Q: What is the target, and where does the antibody sit on it?

A: It is a bacterial helix-turn-helix domain-containing protein. The site is a largely helical surface with adjoining loops and strands, mixing charged and aromatic side chains. All structures and binding effects discussed here are computed, not measured.

Q: The target sequence is: MSTEPWVTAEHVAQHLGVAKDTVYRWRERKGLPAHRVGRLWKFQLSEVDDWVRAGGANEDATESGSQHT

The starting antibody Fv is: VH: QVQLVQSGAEVKKPGASVKVSCKASGYTFTYSAIHWVRQAPGQGLEWMGYIDAKDGITKYHQNFKDRVTMTRDTSISTAYMELSRLRSDDTAVYYCARRLDDEGDVFAFAYWGQGTTVTVSS VL: DIVMSQSPSSLSASVGDRVTITCKSSQSLYLRLSKRNDLAWYQQKPGKSPKLLIYWASTRASGVPDRFSGSGSGTDFTLTISSLQPEDFATYYCQQDYNPHTFGQGTKLEIK

Computed backbone of the complex, before any changes:
Amino acid sequence: MSTEPWVTAEHVAQHLGVAKDTVYRWRERKGLPAHRVGRLWKFQLSEVDDWVRAGGANEDATESGSQHT
Amino acid sequence: QVQLVQSGAEVKKPGASVKVSCKASGYTFTYSAIHWVRQAPGQGLEWMGYIDAKDGITKYHQNFKDRVTMTRDTSISTAYMELSRLRSDDTAVYYCARRLDDEGDVFAFAYWGQGTTVTVSS
Amino acid sequence: DIVMSQSPSSLSASVGDRVTITCKSSQSLYLRLSKRNDLAWYQQKPGKSPKLLIYWASTRASGVPDRFSGSGSGTDFTLTISSLQPEDFATYYCQQDYNPHTFGQGTKLEIK
């Protein structure tokens, strides 16, 4: 069982080479995987990487990853 | 308390460039992006782009992409917006703005600079 | 870009009146993960910066009087001022921050 750390939006931004504001918009609009922990948003970089590899950050990837369920 | 204080008014000729500064205080400058919004006389608000203060990554609205450069100096908590090849229709008040929070739950601009009037005339 | 359309473009009213201003977006602003509508309202007086009034369509920003309220969801939103005060005569803008950010064209509220 992996003990992957929970990271912040800032860590995700540094990891992907994008602005923190981009991480927030991708969370809300493009389905970047995120989890609510109390009042904070937390991430696992493995989930983020899988989402990137699946084309989630592609400009053509519109609201297909939205969290409307 | 969060403050954004901008540089003073500018008068420019067509073809020139202008560089407006926005000095931030009352928060950790690198935690939030600085957005730029302009308003032509008698007109509405037009978003121009943002710069992430930590790493300097920018996003520009397509209408300004070829003429705008946004930069920052983290050592003095200051963001800059430079608009080149000025035209008379670039006459406007230019604002810097910041979102309400740092967690990305509120995207609305709660904090605004006082505005910088840029006049472009022959 | 999402188009934001405000109505009316201008309106005249008296102190004490109840007024409503509408804003329509070309796409839904509802965020199902957050269960929020991504819409804000701003007040702007001549020569001044915009002031945030409402975010998430209906939440008042700190220090905004109770007479300001926001409602609506999806594409249709309303700002209501329940009893106009002299300081409320200004221009009002709605805004969405779906990429890129766009503002409504504004509604000028004038003394009758």

With each chain numbered sequentially, what does light-chain Arg32Leu + Leu33Met, in CDR-L1, do?

A: It is predicted to be neutral, so the start remains the reference, meaning the best design so far. Met33 keeps leucine's packing against target Trp41 and adds Arg27, while position 32 only grazes the target either way.

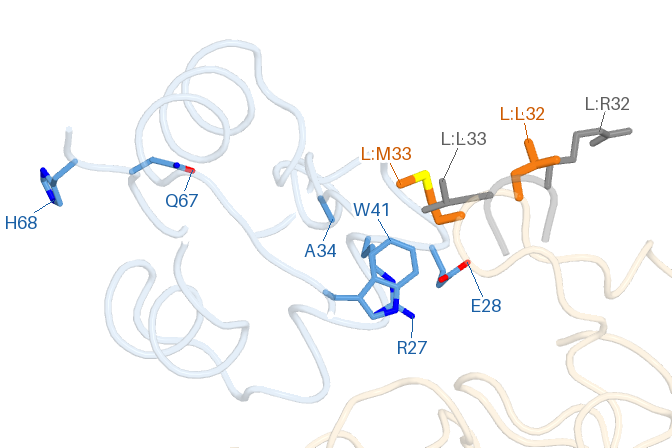
Light-chain Arg32Leu + Leu33Met is shown with old side chains in gray, new ones in orange, and target residues, including Arg27, Glu28 and Trp41, in blue. Only one of the repeated predictions is pictured each time, with dashes for its possible hydrogen bonds; the text counts only contacts that most of the models share.

Q: What about heavy-chain Arg99Leu + light-chain Arg32Tyr?

A: This scores level with the reference and is not kept. In CDR-H3, Leu99 gives up arginine's salt bridge to target Asp21 and its packing on Tyr24, and Tyr32 finds no lasting partner. The contacts do not explain why these losses cost so little.

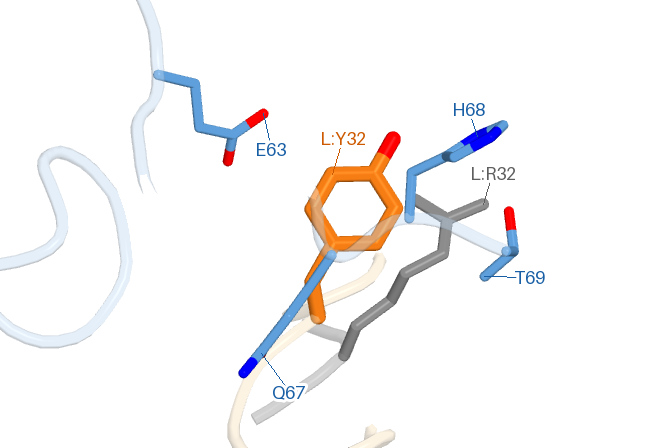
Light-chain Arg32Tyr is shown with target Glu63, Gln67 and His68.

Q: How does heavy-chain Phe107Tyr + light-chain Leu33Tyr fare?

A: It is predicted to improve binding and becomes the reference. In CDR-H3, Tyr107 keeps the packing on target Tyr24 and Glu28, adds Arg25, and hydrogen-bonds to the Tyr24 backbone. Light-chain position 33 leaves target Trp41 to lie along Glu28 through Gly31. The pose shifts and some CDR-H2 contacts go, so the gain could come from either substitution or both.

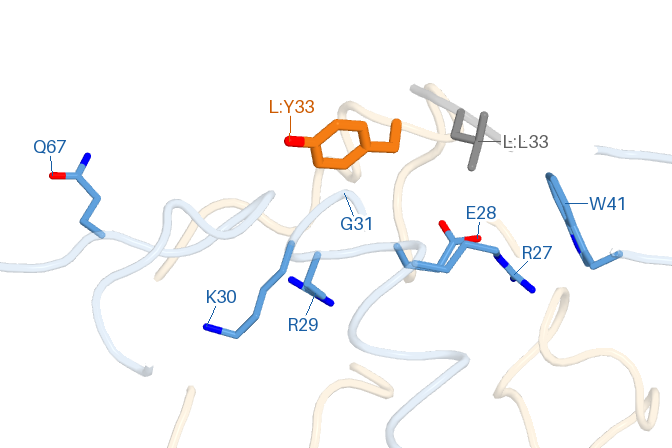
Light-chain Leu33Tyr is shown with target Arg27 through Gly31 and Trp41.

Q: And heavy-chain Ile57Phe + light-chain Leu31His?

A: The predicted effect is strongly negative. In the reference, Ile57 of CDR-H2 rests on target Ala19, and Leu31 on target Glu28 and Arg29. Rings may fit these spots poorly, but the variant cannot be placed reliably enough to tell.

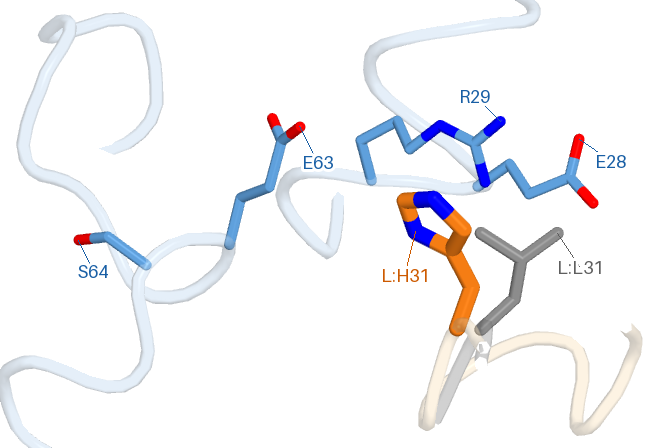
Light-chain Leu31His is shown with target Glu28, Arg29 and Glu63.

Q: What happens with heavy-chain Ala33Phe + Tyr107Phe?

A: This step is expected to enhance affinity and is carried forward. Ala33 in CDR-H1 has no stable contact, whereas Phe33 reaches target Lys20, Asp21 and Tyr24, plausibly filling a gap. Position 107 reverts, losing its hydrogen bond but staying against Tyr24 and Arg25. Heavy-chain Asp52 also gains a salt bridge to target Lys20. Since the net change is not tested piecewise, each substitution's share is uncertain.

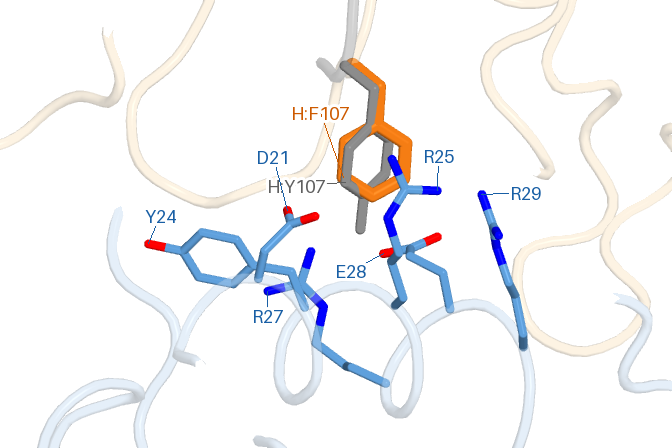
Heavy-chain Tyr107Phe is shown with target Tyr24, Arg25 and Glu28.

Q: What does heavy-chain Glu103Val + Phe107Asp do in CDR-H3?

A: It scores far below the reference, with no dependable pose. Glu103 had touched target Leu40 and hydrogen-bonded with Arg27 and Trp41. Aspartate at 107 replaces the ring lying on Tyr24 and Arg25 with a small charged group that is costly to bury. Either change could be responsible.

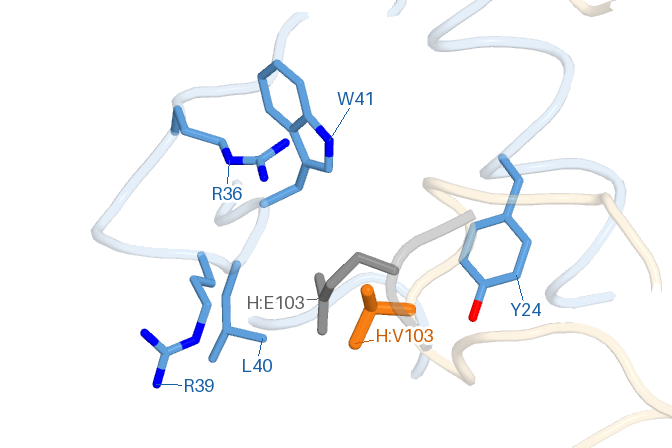
Heavy-chain Glu103Val is shown with target Arg39, Leu40 and Trp41.

Q: How about heavy-chain Asp102Thr + light-chain Tyr30Phe?

A: The pair is predicted to impair binding severely. In the reference, the Asp102 backbone in CDR-H3 hydrogen-bonds to target Tyr24, and Tyr30 in CDR-L1 just brushes target Glu63. A charge and a hydroxyl are removed, but with the variant's placement uncertain, these modest contacts leave the drop unexplained.

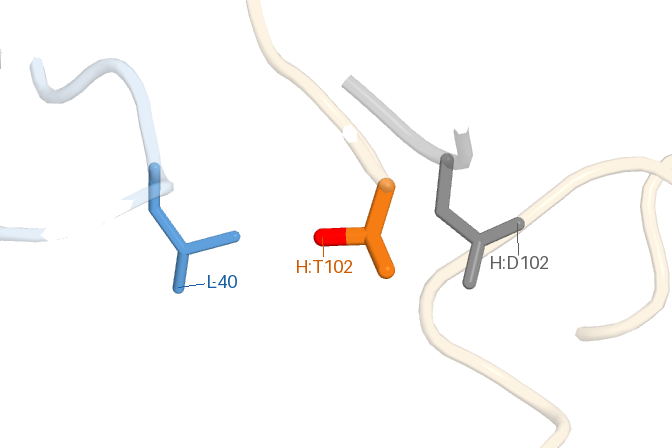
Heavy-chain Asp102Thr is shown with target Leu40.

Q: And light-chain Arg32Lys + Ser34Pro?

A: It is expected to reduce affinity sharply, and no trustworthy complex emerges. Arg32 had rested against target Glu63, and Ser34 had hydrogen-bonded to target Glu28. Proline cannot donate that bond and restricts the backbone, so it may distort CDR-L1, though lysine could contribute too.

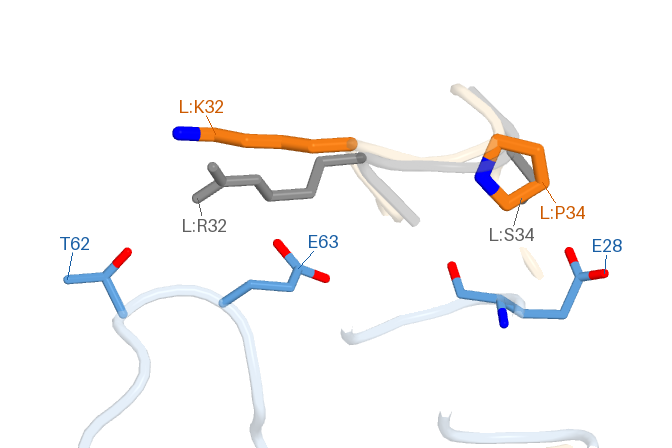
Light-chain Arg32Lys + Ser34Pro is overlaid on the reference pose with target Glu28, Thr62 and Glu63.

Q: What comes of heavy-chain Phe107Gly + light-chain Ser34Asn?

A: This is predicted to be highly deleterious. Glycine leaves no side chain to cover target Tyr24 and Arg25, and asparagine may not reproduce serine's bond to Glu28. Both explanations are inferences, since the new pose is unresolved.

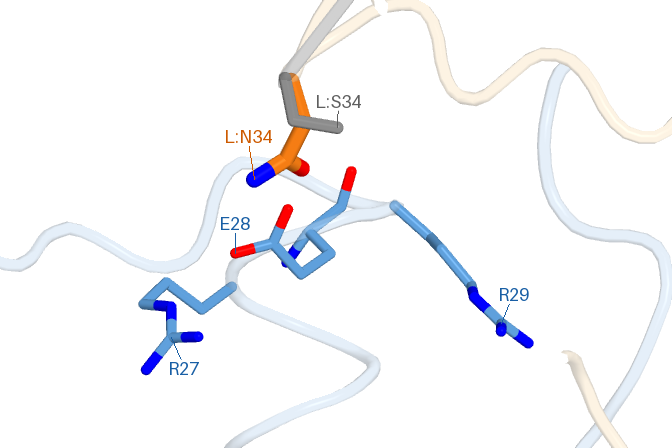
Light-chain Ser34Asn is overlaid on the reference pose with target Arg27, Glu28 and Arg29.

Q: What about heavy-chain Phe33Leu + light-chain Tyr98Phe?

A: The predicted effect is neutral, and the reference stands. Leu33 keeps only target Asp21 among phenylalanine's partners. In CDR-L3, Phe98 loses the hydrogen bonds to target Glu63 and Arg29 but still lies against Arg29. Heavy-chain Phe107 trades Tyr24 and Arg25 for Glu28. The remaining packing seems to suffice.

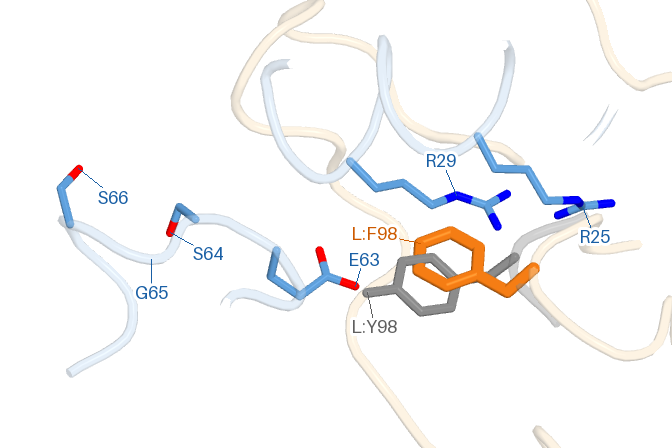
Light-chain Tyr98Phe is shown with target Arg25, Arg29 and Glu63.

Q: How does light-chain Arg32Glu + Tyr98Trp compare?

A: It scores far below the reference and yields no reliable geometry. Glutamate puts a negative charge where arginine met target Glu63, which may repel it. Tryptophan may also be too bulky for tyrosine's place against target Arg29.

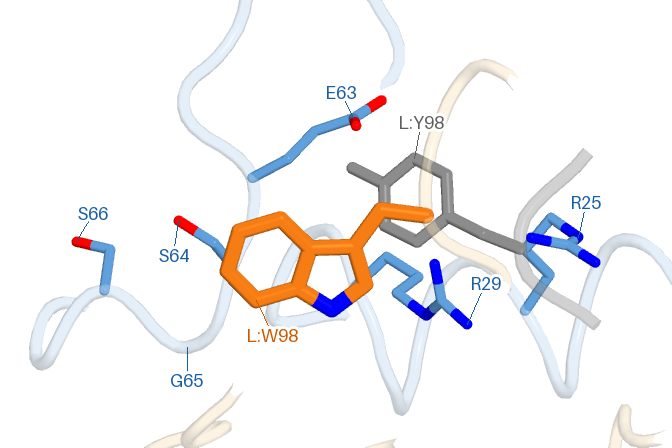
Light-chain Tyr98Trp is shown with target Arg25, Arg29 and Glu63.

Q: And heavy-chain Lys59His + Glu103Tyr?

A: This step is predicted to impair binding greatly. Tyr103 lies against target Arg39 and Leu40 but lacks glutamate's hydrogen bonds to Arg27 and Trp41. His59 in CDR-H2 skims target Ala19, whereas lysine had no steady partner. A large ring may suit position 103 poorly, though its effect is not isolated.

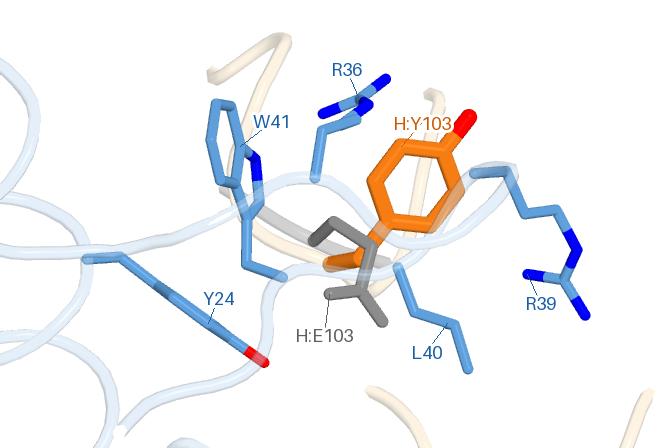
Heavy-chain Glu103Tyr is shown with target Arg39, Leu40 and Trp41.

Q: What does heavy-chain Gly104Phe + light-chain Tyr98Val do?

A: Its predicted effect is strongly negative. Position 104 exchanges a backbone hydrogen bond to target Arg27 for packing on Arg36 and Arg39. The pose moves and neighbouring CDR-H3 hydrogen bonds rearrange, suggesting the original fit has no room for a ring. Val98 retains target Arg29 but loses Arg25 and Glu63.

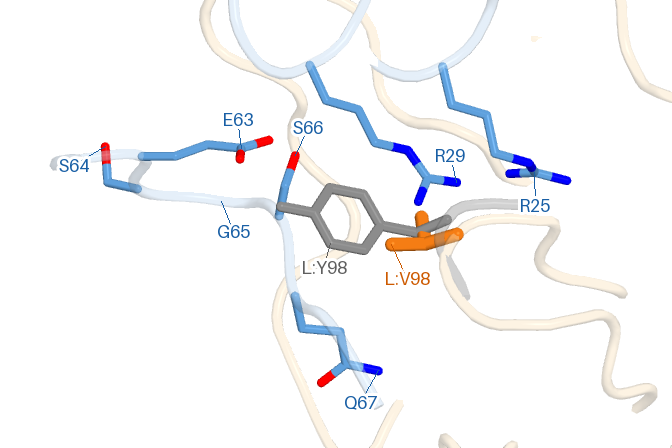
Light-chain Tyr98Val is shown with target Arg25, Arg29 and Glu63.

Q: How about light-chain Tyr33Asp + Pro100Asp?

A: It is expected to reduce affinity greatly, and the complex is poorly defined. Tyr33 had covered target Glu28 through Gly31; aspartate offers less surface and may repel Glu28. Pro100 has no consistent target contact but could help shape CDR-L3.

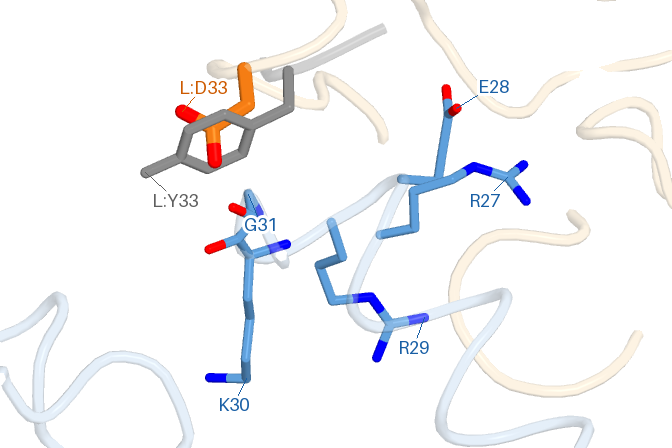
Light-chain Tyr33Asp is shown with target Arg27 through Gly31.

Q: And heavy-chain Glu103Val + light-chain His101Tyr?

A: This is predicted to be beneficial and becomes the reference. Val103 loses glutamate's hydrogen bonds and only lightly meets target Tyr24, Arg36 and Arg39 through Trp41. Tyr101 in CDR-L3 grazes target Arg25, as histidine did.

Elsewhere, heavy-chain Phe107 adds packing on target Glu28. Light-chain Asp38 gains a salt bridge to Arg25 but nears the like-charged Glu28, to which light-chain Ser34 no longer bonds. The benefit may therefore be indirect. Valine's acceptance here points to Phe107Asp as the likelier problem in their earlier pairing.

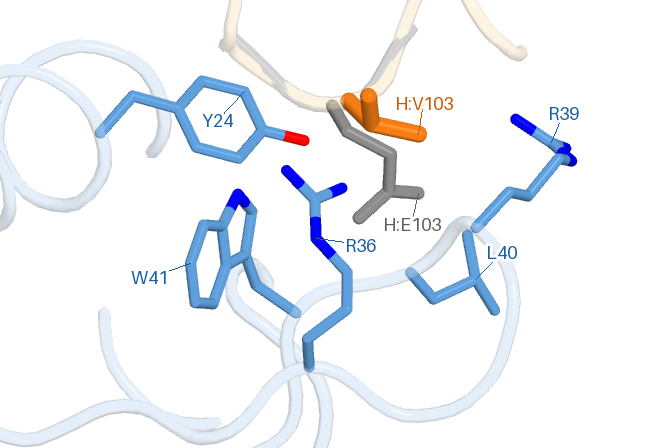
Heavy-chain Glu103Val is shown with target Tyr24, Arg36 and Arg39 through Trp41.

Q: Which design is best overall?

A: The one carrying heavy-chain Ala33Phe + Glu103Val and light-chain Leu33Tyr + His101Tyr. It scores far above the start, and its interface is modelled with moderate confidence.

Its sequence is: VH: QVQLVQSGAEVKKPGASVKVSCKASGYTFTYSFIHWVRQAPGQGLEWMGYIDAKDGITKYHQNFKDRVTMTRDTSISTAYMELSRLRSDDTAVYYCARRLDDVGDVFAFAYWGQGTTVTVSS VL: DIVMSQSPSSLSASVGDRVTITCKSSQSLYLRYSKRNDLAWYQQKPGKSPKLLIYWASTRASGVPDRFSGSGSGTDFTLTISSLQPEDFATYYCQQDYNPYTFGQGTKLEIK

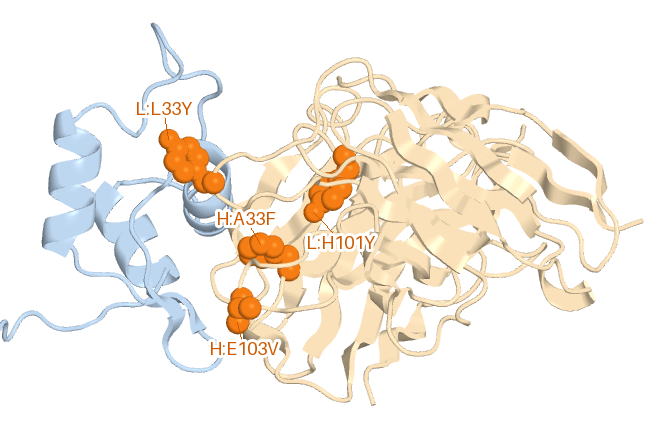
The final complex is shown with the target in pale blue, the binder in pale orange, and side chains that differ from the start as orange spheres.

Q: What does this target want from a binder?

A: The predictions favor broad, uncharged side chains against its helical surface: an aromatic at heavy-chain 107 over target Tyr24, Arg25 and Glu28, phenylalanine or perhaps leucine at heavy-chain 33 by Asp21, and tyrosine at light-chain 33 along Glu28 through Gly31. Light-chain Leu31, with tyrosine or phenylalanine at 98, covers target Arg29.

Around these, the best design pairs charges. Heavy-chain Asp52 meets target Lys20, Lys54 meets Glu10, Asp102 meets Arg39, and Asp105 meets Arg27 and Arg36, while light-chain Asp38 meets Arg25. The heavy-chain Arg99 salt bridge appears dispensable, at least in the starting design.

Because the substitutions come in pairs, the warnings are tentative. The predictions disfavor aspartate or glycine at heavy-chain 107, large rings at heavy-chain 103 and 104, acidic residues at light-chain 32 and 33, proline or asparagine at light-chain 34, and tryptophan or valine at light-chain 98.